A site made mostly of β-strands offers a binder a chemically mixed surface. Aliphatic and aromatic side chains lie beside charged ones, and the binder has to cover the former without stripping water from polar groups it cannot pair with. The target here was an ester cyclase from a Verrucomicrobiota bacterium, possibly a single domain of that protein, and the binder was a 63-residue minibinder. Every structure and outcome below was computed, and none was checked by experiment.

Target sequence: MNALEVSQRQIDAWNRHDADAVVAGYAEDAIYHTPRFDHPIKGQALADFIKSVLKSFPDLRFEVISRGDIGGGLIATELVLNATHTGPFIDGAPPTSRIVSYPLASFAQIEGDKIHSEHVYLDRQTVAEQLGLTPKKT

Starting binder: MKKGRKPTEEEMKKLFDEVKEEVKKMGLDRQQARIFIKAIAFVEYGYPLVAFDAELVDKFLDE

Predicted starting complex, target first:
Amino acid sequence: MNALEVSQRQIDAWNRHDADAVVAGYAEDAIYHTPRFDHPIKGQALADFIKSVLKSFPDLRFEVISRGDIGGGLIATELVLNATHTGPFIDGAPPTSRIVSYPLASFAQIEGDKIHSEHVYLDRQTVAEQLGLTPKKT
Amino acid sequence: MKKGRKPTEEEMKKLFDEVKEEVKKMGLDRQQARIFIKAIAFVEYGYPLVAFDAELVDKFLDE
């Protein structure tokens, strides 16, 4: 399976809402960067984050806008996420029933059939505004 | 989805300043950095990669 196929398998797992399949796509020591945290996450923290996203947004769907291997199995993906906030946030805050639709980008280092490092980029202010929340400042 | 618009040169300079350390940490070569910065512009401004001015990106990477 080439890196582009591994990348699509990961998106398919998200779009099936199969948290265990999404987690299994990462190498055991994989490092994951997301604007949600001010530090990278891995292991159980990464697994918990994935499960919390699917809990908050059980109908989420990624649309791939573009994808490419930009050298050595580093897969750059431009995506749009569409979802409805029908489940609680990880902190227990209640669902808002609001719809989110926003662009994001992923840079995933894929080796063999696993992701070993991933950087995700999204505009937290846009997401907070769509959810009707006050953007957090830290 | 936020409607796309072309970022100004000043917005692009600010964007490059914000992300240059991340480019270094990821170990991106020149072509990868060009793609990365354009992808971040897509994220922040909804501006598609294929419409982006490659010469402007190269100017800021040379600084």

At the outset, the binder's helix 2 supplied Gln32, Ile35, Phe36, Ala39, Ile40, Phe42 and Val43 to the interface. Helix 1 added Glu22 and Met26, and Lys2 formed a salt bridge with target Asp123. Each step made one or two swaps in the binder and was compared with the baseline, the best design up to that point.

Step 1 combined p.Glu22Val and p.Ala39Val, and the variant was predicted to bind more weakly. Glu22 had hydrogen-bonded to and rested against target Tyr121, while Ala39 lay on target Phe107. The new complex could not be modelled reliably. Valine cannot form that hydrogen bond and is bulkier than alanine, so either swap could have been responsible.

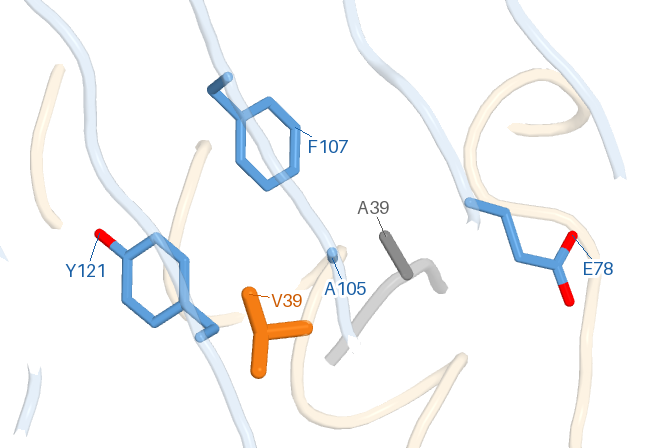
The p.Ala39Val swap near target Phe107 and Tyr121, with the old side chain gray, the new one orange and target residues blue. Dashes in these pictures mark polar contacts in a single prediction; the description keeps to bonds found in a majority of the models.

Step 2, p.Met1Leu, left predicted binding essentially unchanged. The terminal methionine had only grazed target Ser101 and Gln130, and leucine made no lasting contact, so there was probably little to lose. The starting design remained the baseline.

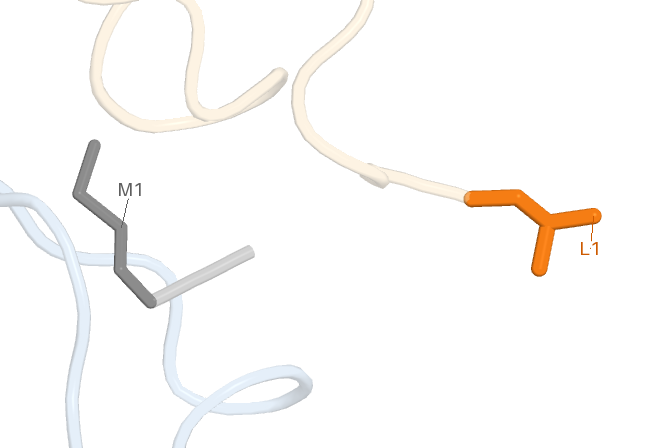
The p.Met1Leu swap, with the old binder superimposed on the new pose and no target residue near enough to draw.

In step 3, p.Phe36Asp with p.Phe42Leu was predicted to destabilize the complex severely. Phe36 had sat against target Phe107 and Tyr121, and Phe42 against target Glu78 and Pro103. No dependable pose emerged. Burying a carboxylate among aromatic rings is costly, although the smaller side chain at position 42 may also have contributed.

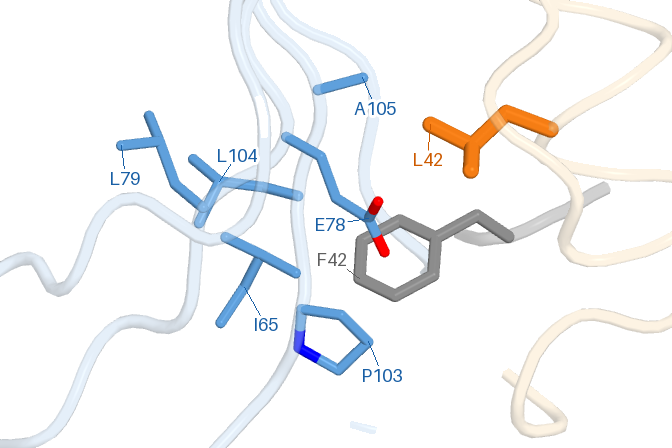
The p.Phe42Leu swap among target Ile65, Glu78, Leu79 and Pro103.

Step 4 paired p.Glu22Leu with p.Ala39Ser, giving what was expected to be a weaker binder. Its placement was uncertain. Leucine gave up the group that had bonded to target Tyr121, and serine added a hydroxyl where alanine had met target Phe107. Both were plausible costs.

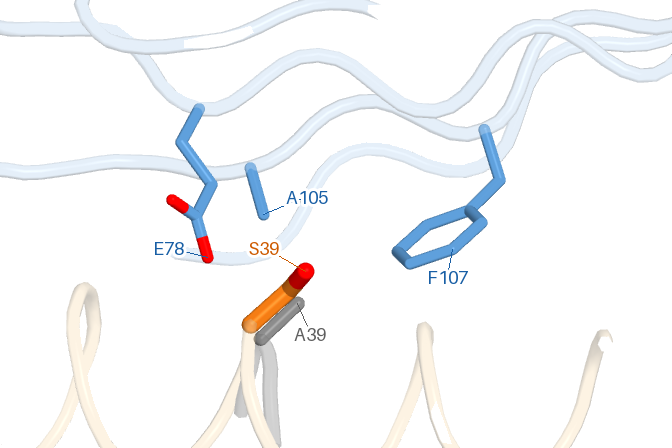
The p.Ala39Ser swap, overlaid on the baseline pose beside target Glu78, Ala105 and Phe107.

With p.Glu44Lys in step 5, the design was predicted to bind more tightly. Glu44, in helix 2, had no persistent target contact, and lysine only brushed target Asp123. Replacing a negative charge with a positive one near an aspartate may have helped even without a salt bridge. Elsewhere, binder Met1 gained packing against target Val80, and binder Phe42 against target Leu79. This variant became the baseline.

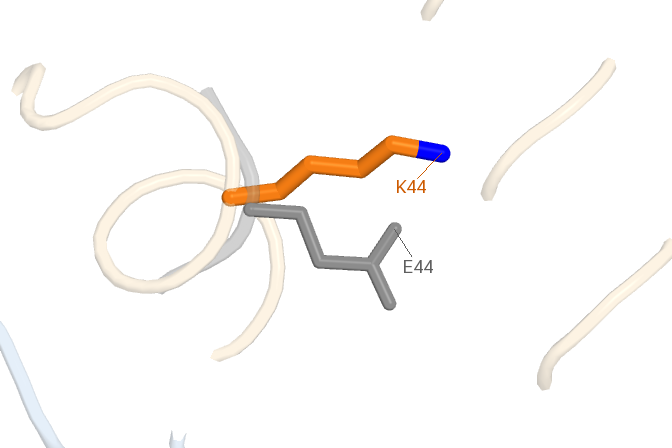
The p.Glu44Lys swap, with no target residue close enough to appear.

Step 6 introduced p.Gln32Asn, and much weaker binding was predicted. Gln32 had packed against target Ile70 and hydrogen-bonded to its backbone, whereas the asparagine variant could not be placed with confidence. Asparagine carries the same amide on a chain one methylene shorter, which suggested that reach mattered here.

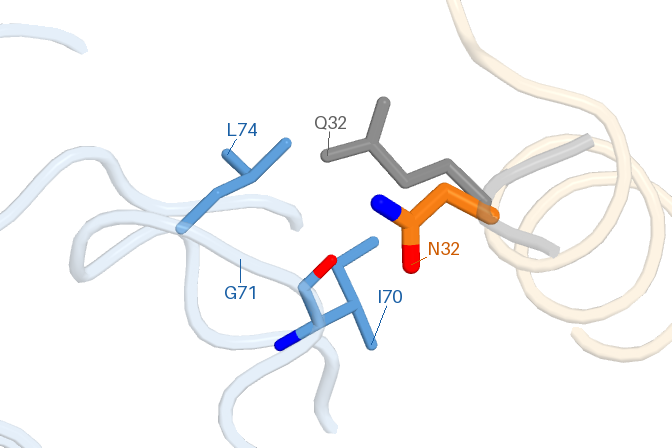
The p.Gln32Asn swap, overlaid on the baseline pose near target Ile70, Gly71 and Leu74.

The swaps of step 7, p.Val23Ile and p.Ile40Met, were together predicted to stabilize the complex. Position 23, in helix 1, had no stable target contact before or after, and Met40 lay against target Tyr121 as isoleucine had. A flexible methionine might have fitted the ring better, or Ile23 might have improved the binder's own packing, but the contacts did not show why. Both swaps entered the baseline.

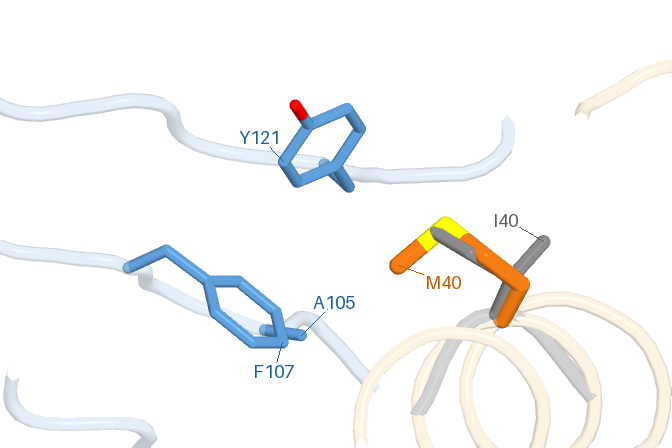
The p.Ile40Met swap beside target Ala105, Phe107 and Tyr121.

Step 8 brought p.Gln32Arg and p.Phe42Tyr, and this was expected to be a far weaker binder. The modelling gave no reliable pose. Arginine replaced the neutral amide at target Ile70 with a long, charged group. Tyrosine added a hydroxyl to a ring that by now contacted target Ile65, Glu78, Leu79 and Pro103. Either might have been hard to accommodate.

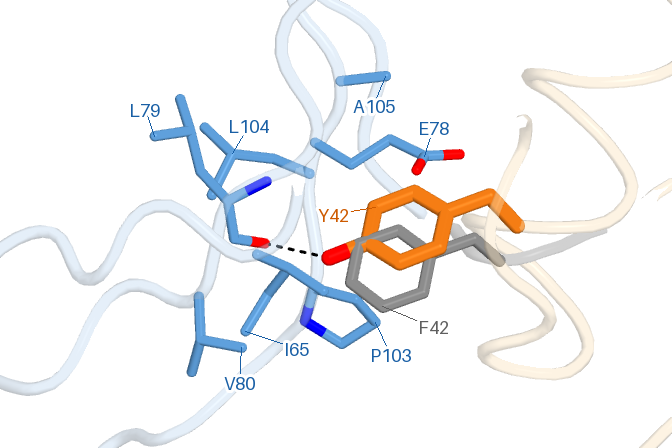
The p.Phe42Tyr swap near target Ile65, Glu78, Leu79 and Pro103.

For step 9, p.Lys13Arg with p.Leu49Tyr, the prediction was tighter binding. Neither residue at position 13 engaged the target consistently, and nor had Leu49, in the loop after helix 2. Tyr49, however, packed against target Glu78 and hydrogen-bonded to it through its own backbone, while binder Val43 gained contact with target Asp123. The loop was therefore the likelier source of the gain, though it was not tested alone. Both swaps were carried forward.

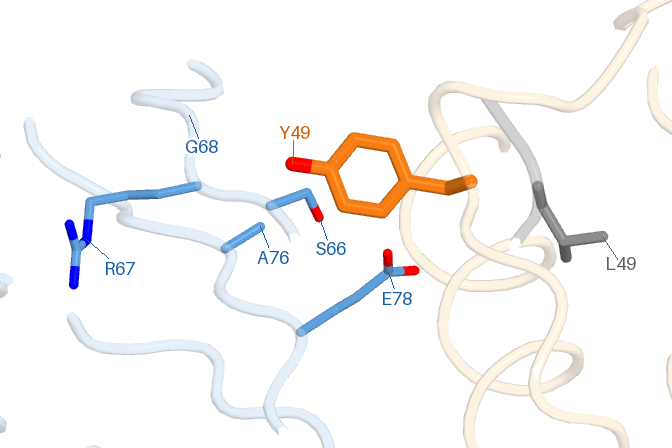
The p.Leu49Tyr swap alongside target Ser66, Arg67, Ala76 and Glu78.

Step 10, p.Val43Ile plus p.Val50Leu, was predicted to destabilize the complex. Val43 had nestled among target Leu104, Ala105, Tyr121, Leu122 and Asp123. Isoleucine picked up target Pro103 but lost Ala105 and Asp123. Leu50 lost valine's contact with target Ser66, and binder Tyr49 let go of target Glu78, although binder Met26 gained packing on target Phe107. The larger side chains may have displaced the helix end and the loop.

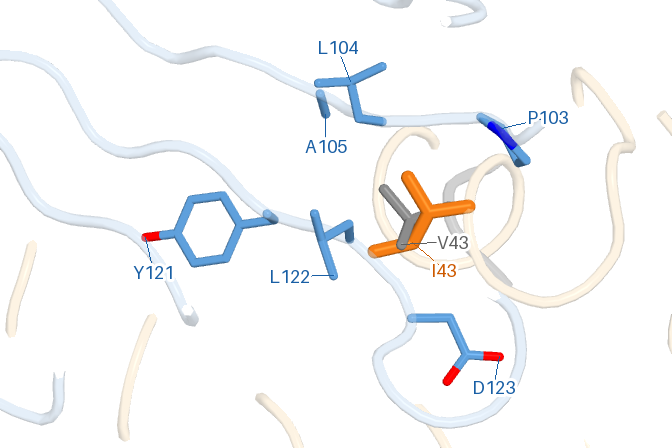
The p.Val43Ile swap among target Pro103, Leu104, Ala105, Tyr121, Leu122 and Asp123.

In step 11, p.Lys44Pro gave a design predicted to bind much more weakly. The faint contact with target Asp123 vanished, and binder Val43 lost target Ala105. Binder Gln32 shifted its hydrogen bond from the backbone of target Ile70 to that of Gly71, while binder Met26 and Ala39 gained target His119 and Glu78, respectively. Proline lacks the backbone NH that a helix uses, so these scattered changes may have reflected a distorted helix 2.

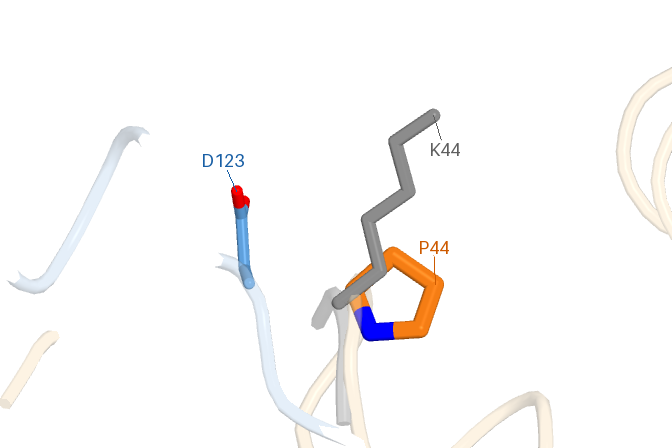
The p.Lys44Pro swap next to target Asp123.

Step 12 was p.Gln32Glu, which was expected to be a much weaker binder. No trustworthy pose was found. Glutamate has nearly the shape of glutamine, but it is charged and normally cannot donate a hydrogen bond. Length alone was apparently not enough, and the backbone of target Ile70 probably needed a donor.

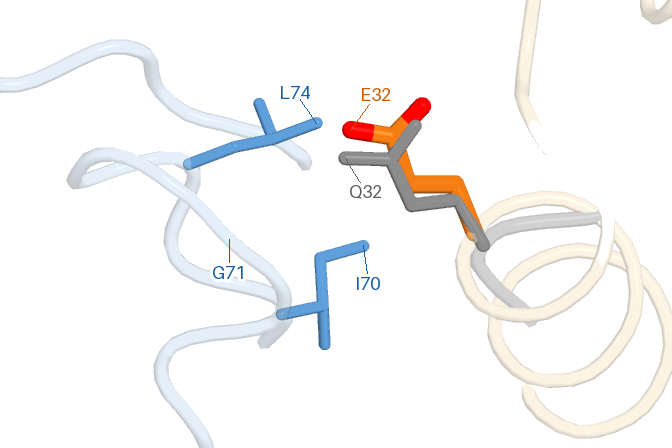
The p.Gln32Glu swap, overlaid on the baseline pose near target Ile70, Gly71 and Leu74.

A large destabilization was predicted for step 13, p.Gln32Tyr. The ring still lay against target Ile70, but the hydrogen bond to that residue's backbone was gone, as was the bond from binder Tyr49 to target Glu78. Packing without a well-placed amide seemed insufficient at position 32.

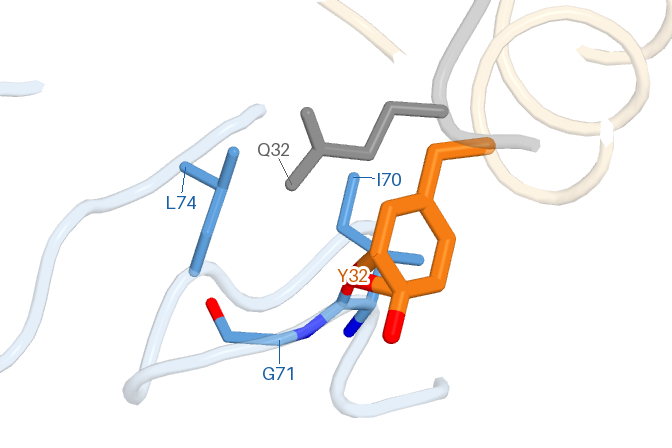
The p.Gln32Tyr swap beside target Ile70, Gly71 and Leu74.

Step 14 joined p.Met26Trp to p.Phe36Met, and weaker binding was predicted. Met26 had made only glancing contact with target Phe107, His119 and Tyr121. Tryptophan packed against target Leu74, Phe107 and His119 and hydrogen-bonded to Tyr121. Met36, meanwhile, kept Phe107 but lost Tyr121. Losing the ring at position 36 may have outweighed the new contacts, or the indole may itself have crowded the site.

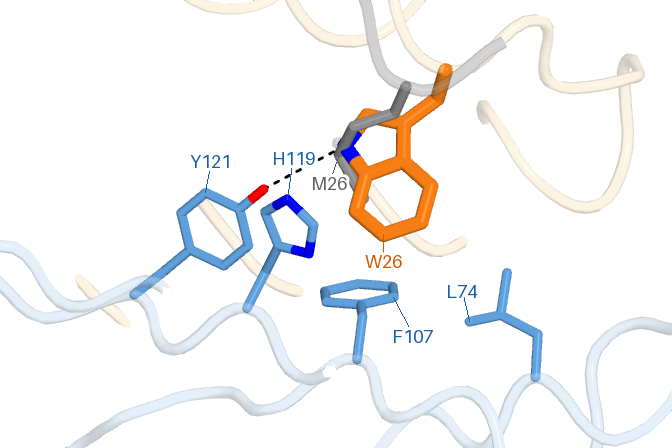
The p.Met26Trp swap near target Leu74, Phe107, His119 and Tyr121.

In step 15, p.Glu22Lys and p.Phe42Leu were predicted to weaken binding greatly. The variant had no convincing placement on the target. Lysine reversed the charge of the residue bonded to target Tyr121, and leucine offered less surface to the patch around target Leu79 and Pro103. Their separate effects could not be distinguished.

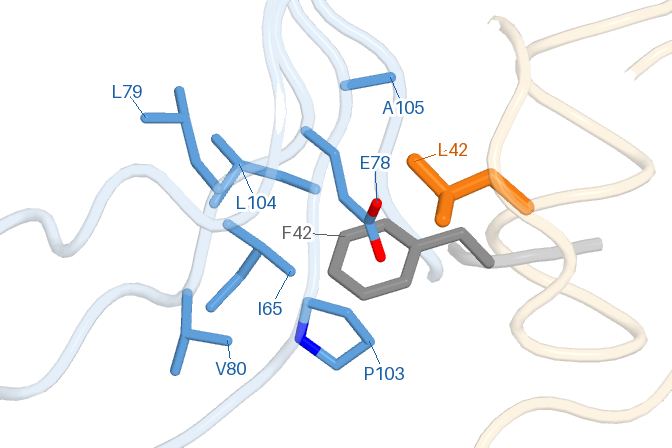
The p.Phe42Leu swap facing target Ile65, Glu78, Leu79, Val80 and Pro103.

Step 16 made p.Gln32Tyr together with p.Val43Gln, and the result was expected to be a far weaker binder. Its pose was unresolved. A polar glutamine seemed ill suited to valine's place by target Leu104 and Ala105, but Tyr32 alone had already brought a large predicted loss, so this step said little about position 43.

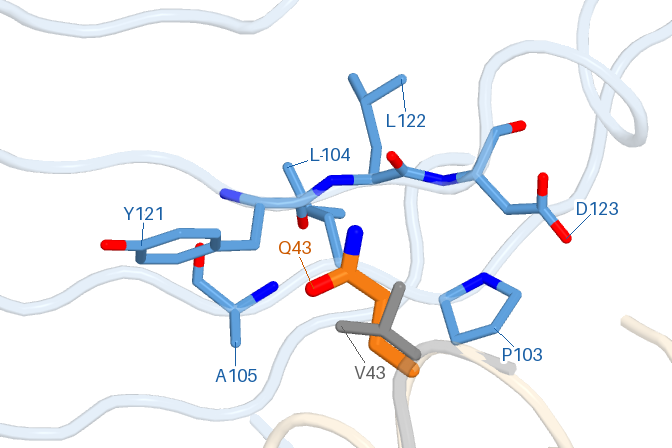
The p.Val43Gln swap, overlaid on the baseline pose near target Leu104, Ala105, Tyr121 and Leu122.

The single swap of step 17, p.Ala39Asp, was predicted to destabilize the complex strongly. Alanine's methyl had rested on target Phe107, and the aspartate variant yielded no credible pose. A larger, charged group probably fitted poorly against that ring, particularly with the acidic target Glu78 nearby.

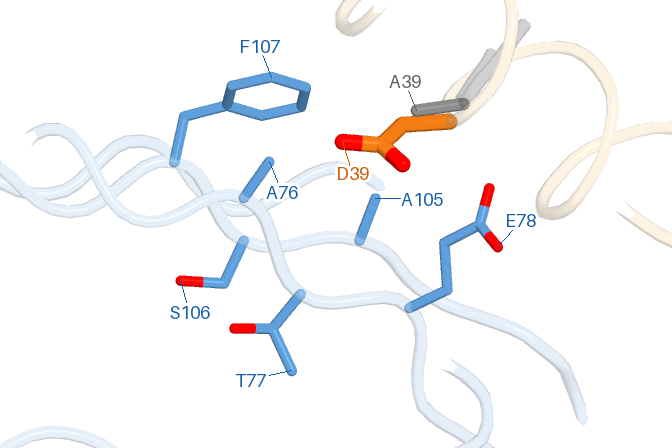
The p.Ala39Asp swap, overlaid on the baseline pose near target Glu78, Ala105 and Phe107.

Step 18 combined p.Phe36Leu and p.Tyr49Arg in a design predicted to bind more weakly. Leu36 retained target Phe107 and Tyr121. Arg49 kept both interactions with target Glu78 and added hydrogen bonds to target Ser66 and the backbone of Ala76. Binder Met26, Ile35 and Phe42 also gained packing. The contacts thus did not explain the outcome, a reminder that a longer list of them need not mean a better fit.

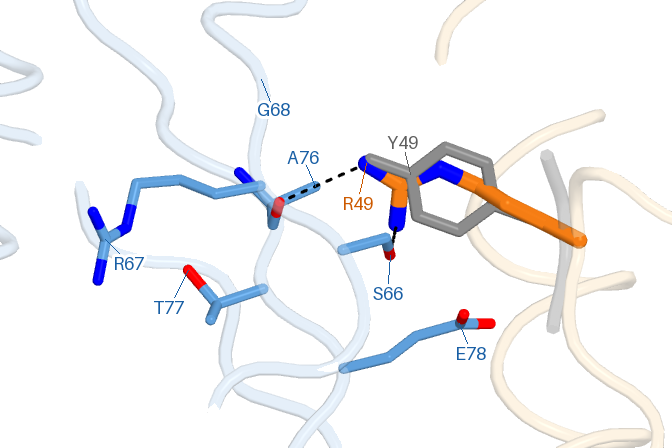
The p.Tyr49Arg swap alongside target Ser66, Ala76 and Glu78.

In step 19, p.Phe42Leu with p.Tyr49Phe was expected to make a weaker binder. Leu42 held target Glu78 and Pro103 but no longer reached Ile65 or Leu79, and Phe49 had no lasting target contact. Binder Met1 also lost target Ser101 and Tyr102. A new salt bridge from binder Lys38 to target Glu78, and packing of binder Met26 on target Phe107, apparently did not compensate. The large ring at 42, the hydroxyl at 49, or both may have mattered.

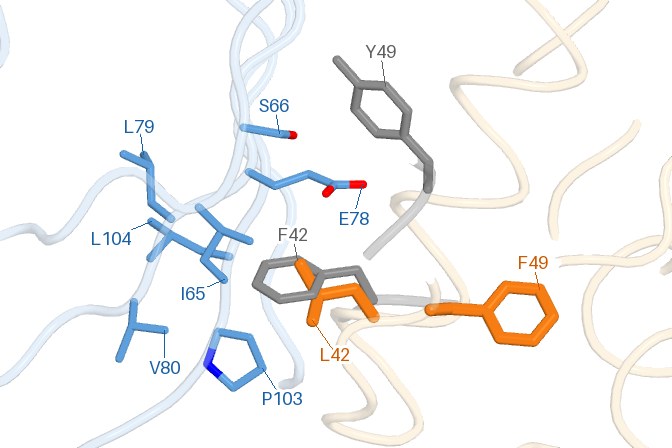
The p.Phe42Leu and p.Tyr49Phe swaps near target Ile65, Ser66, Glu78, Leu79 and Pro103.

The best design overall was the one from step 9, carrying p.Lys13Arg, p.Val23Ile, p.Ile40Met, p.Glu44Lys and p.Leu49Tyr. It was predicted to bind far more tightly than the starting design, and its interface was modelled with confidence.

Final binder: MKKGRKPTEEEMRKLFDEVKEEIKKMGLDRQQARIFIKAMAFVKYGYPYVAFDAELVDKFLDE

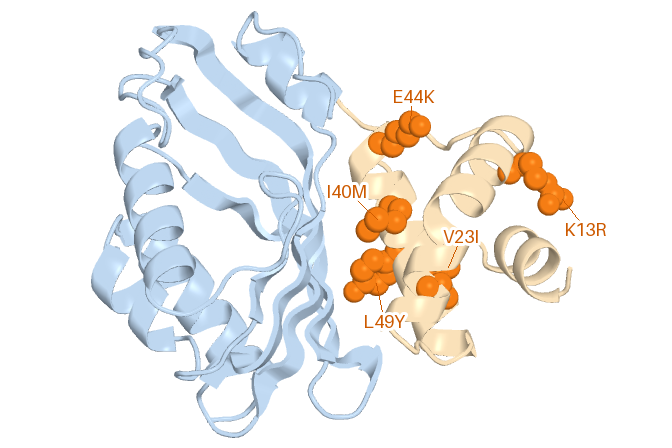
The whole final complex, with the target pale blue, the binder pale orange and the side chains that differ from the start as orange spheres.

Against this target, the predictions favored a largely hydrophobic face on binder helix 2. Phe36, a small Ala39 and Met40 covered the region of target Phe107 and Tyr121, Phe42 spanned target Ile65, Glu78, Leu79 and Pro103, and a compact Val43 fitted by target Leu104 and Ala105. Binder Ile35 lay on target Ile70, and binder Met1 on target Val80 and Ser101 to Pro103.

Precisely placed polar groups bordered that face. The clearest preference was for binder Gln32, whose amide reached the backbone of target Ile70 and for which asparagine, glutamate and tyrosine were each poor substitutes. The predictions also favored binder Glu22 at target Tyr121, lysine at position 44 near target Asp123, and Tyr49 at target Glu78, flanked by binder Pro48 and Val50 on target Ile65 and Ser66. Apart from positions 32, 39 and 44, these preferences rested on paired swaps or on contacts alone and were less certain.

The changes that the predictions disfavored were aspartate against the target's aromatic patch, proline at position 44, any tested replacement of Gln32 and, more tentatively, loss of the phenyl rings at 36 and 42 or extra bulk at 43 and 50.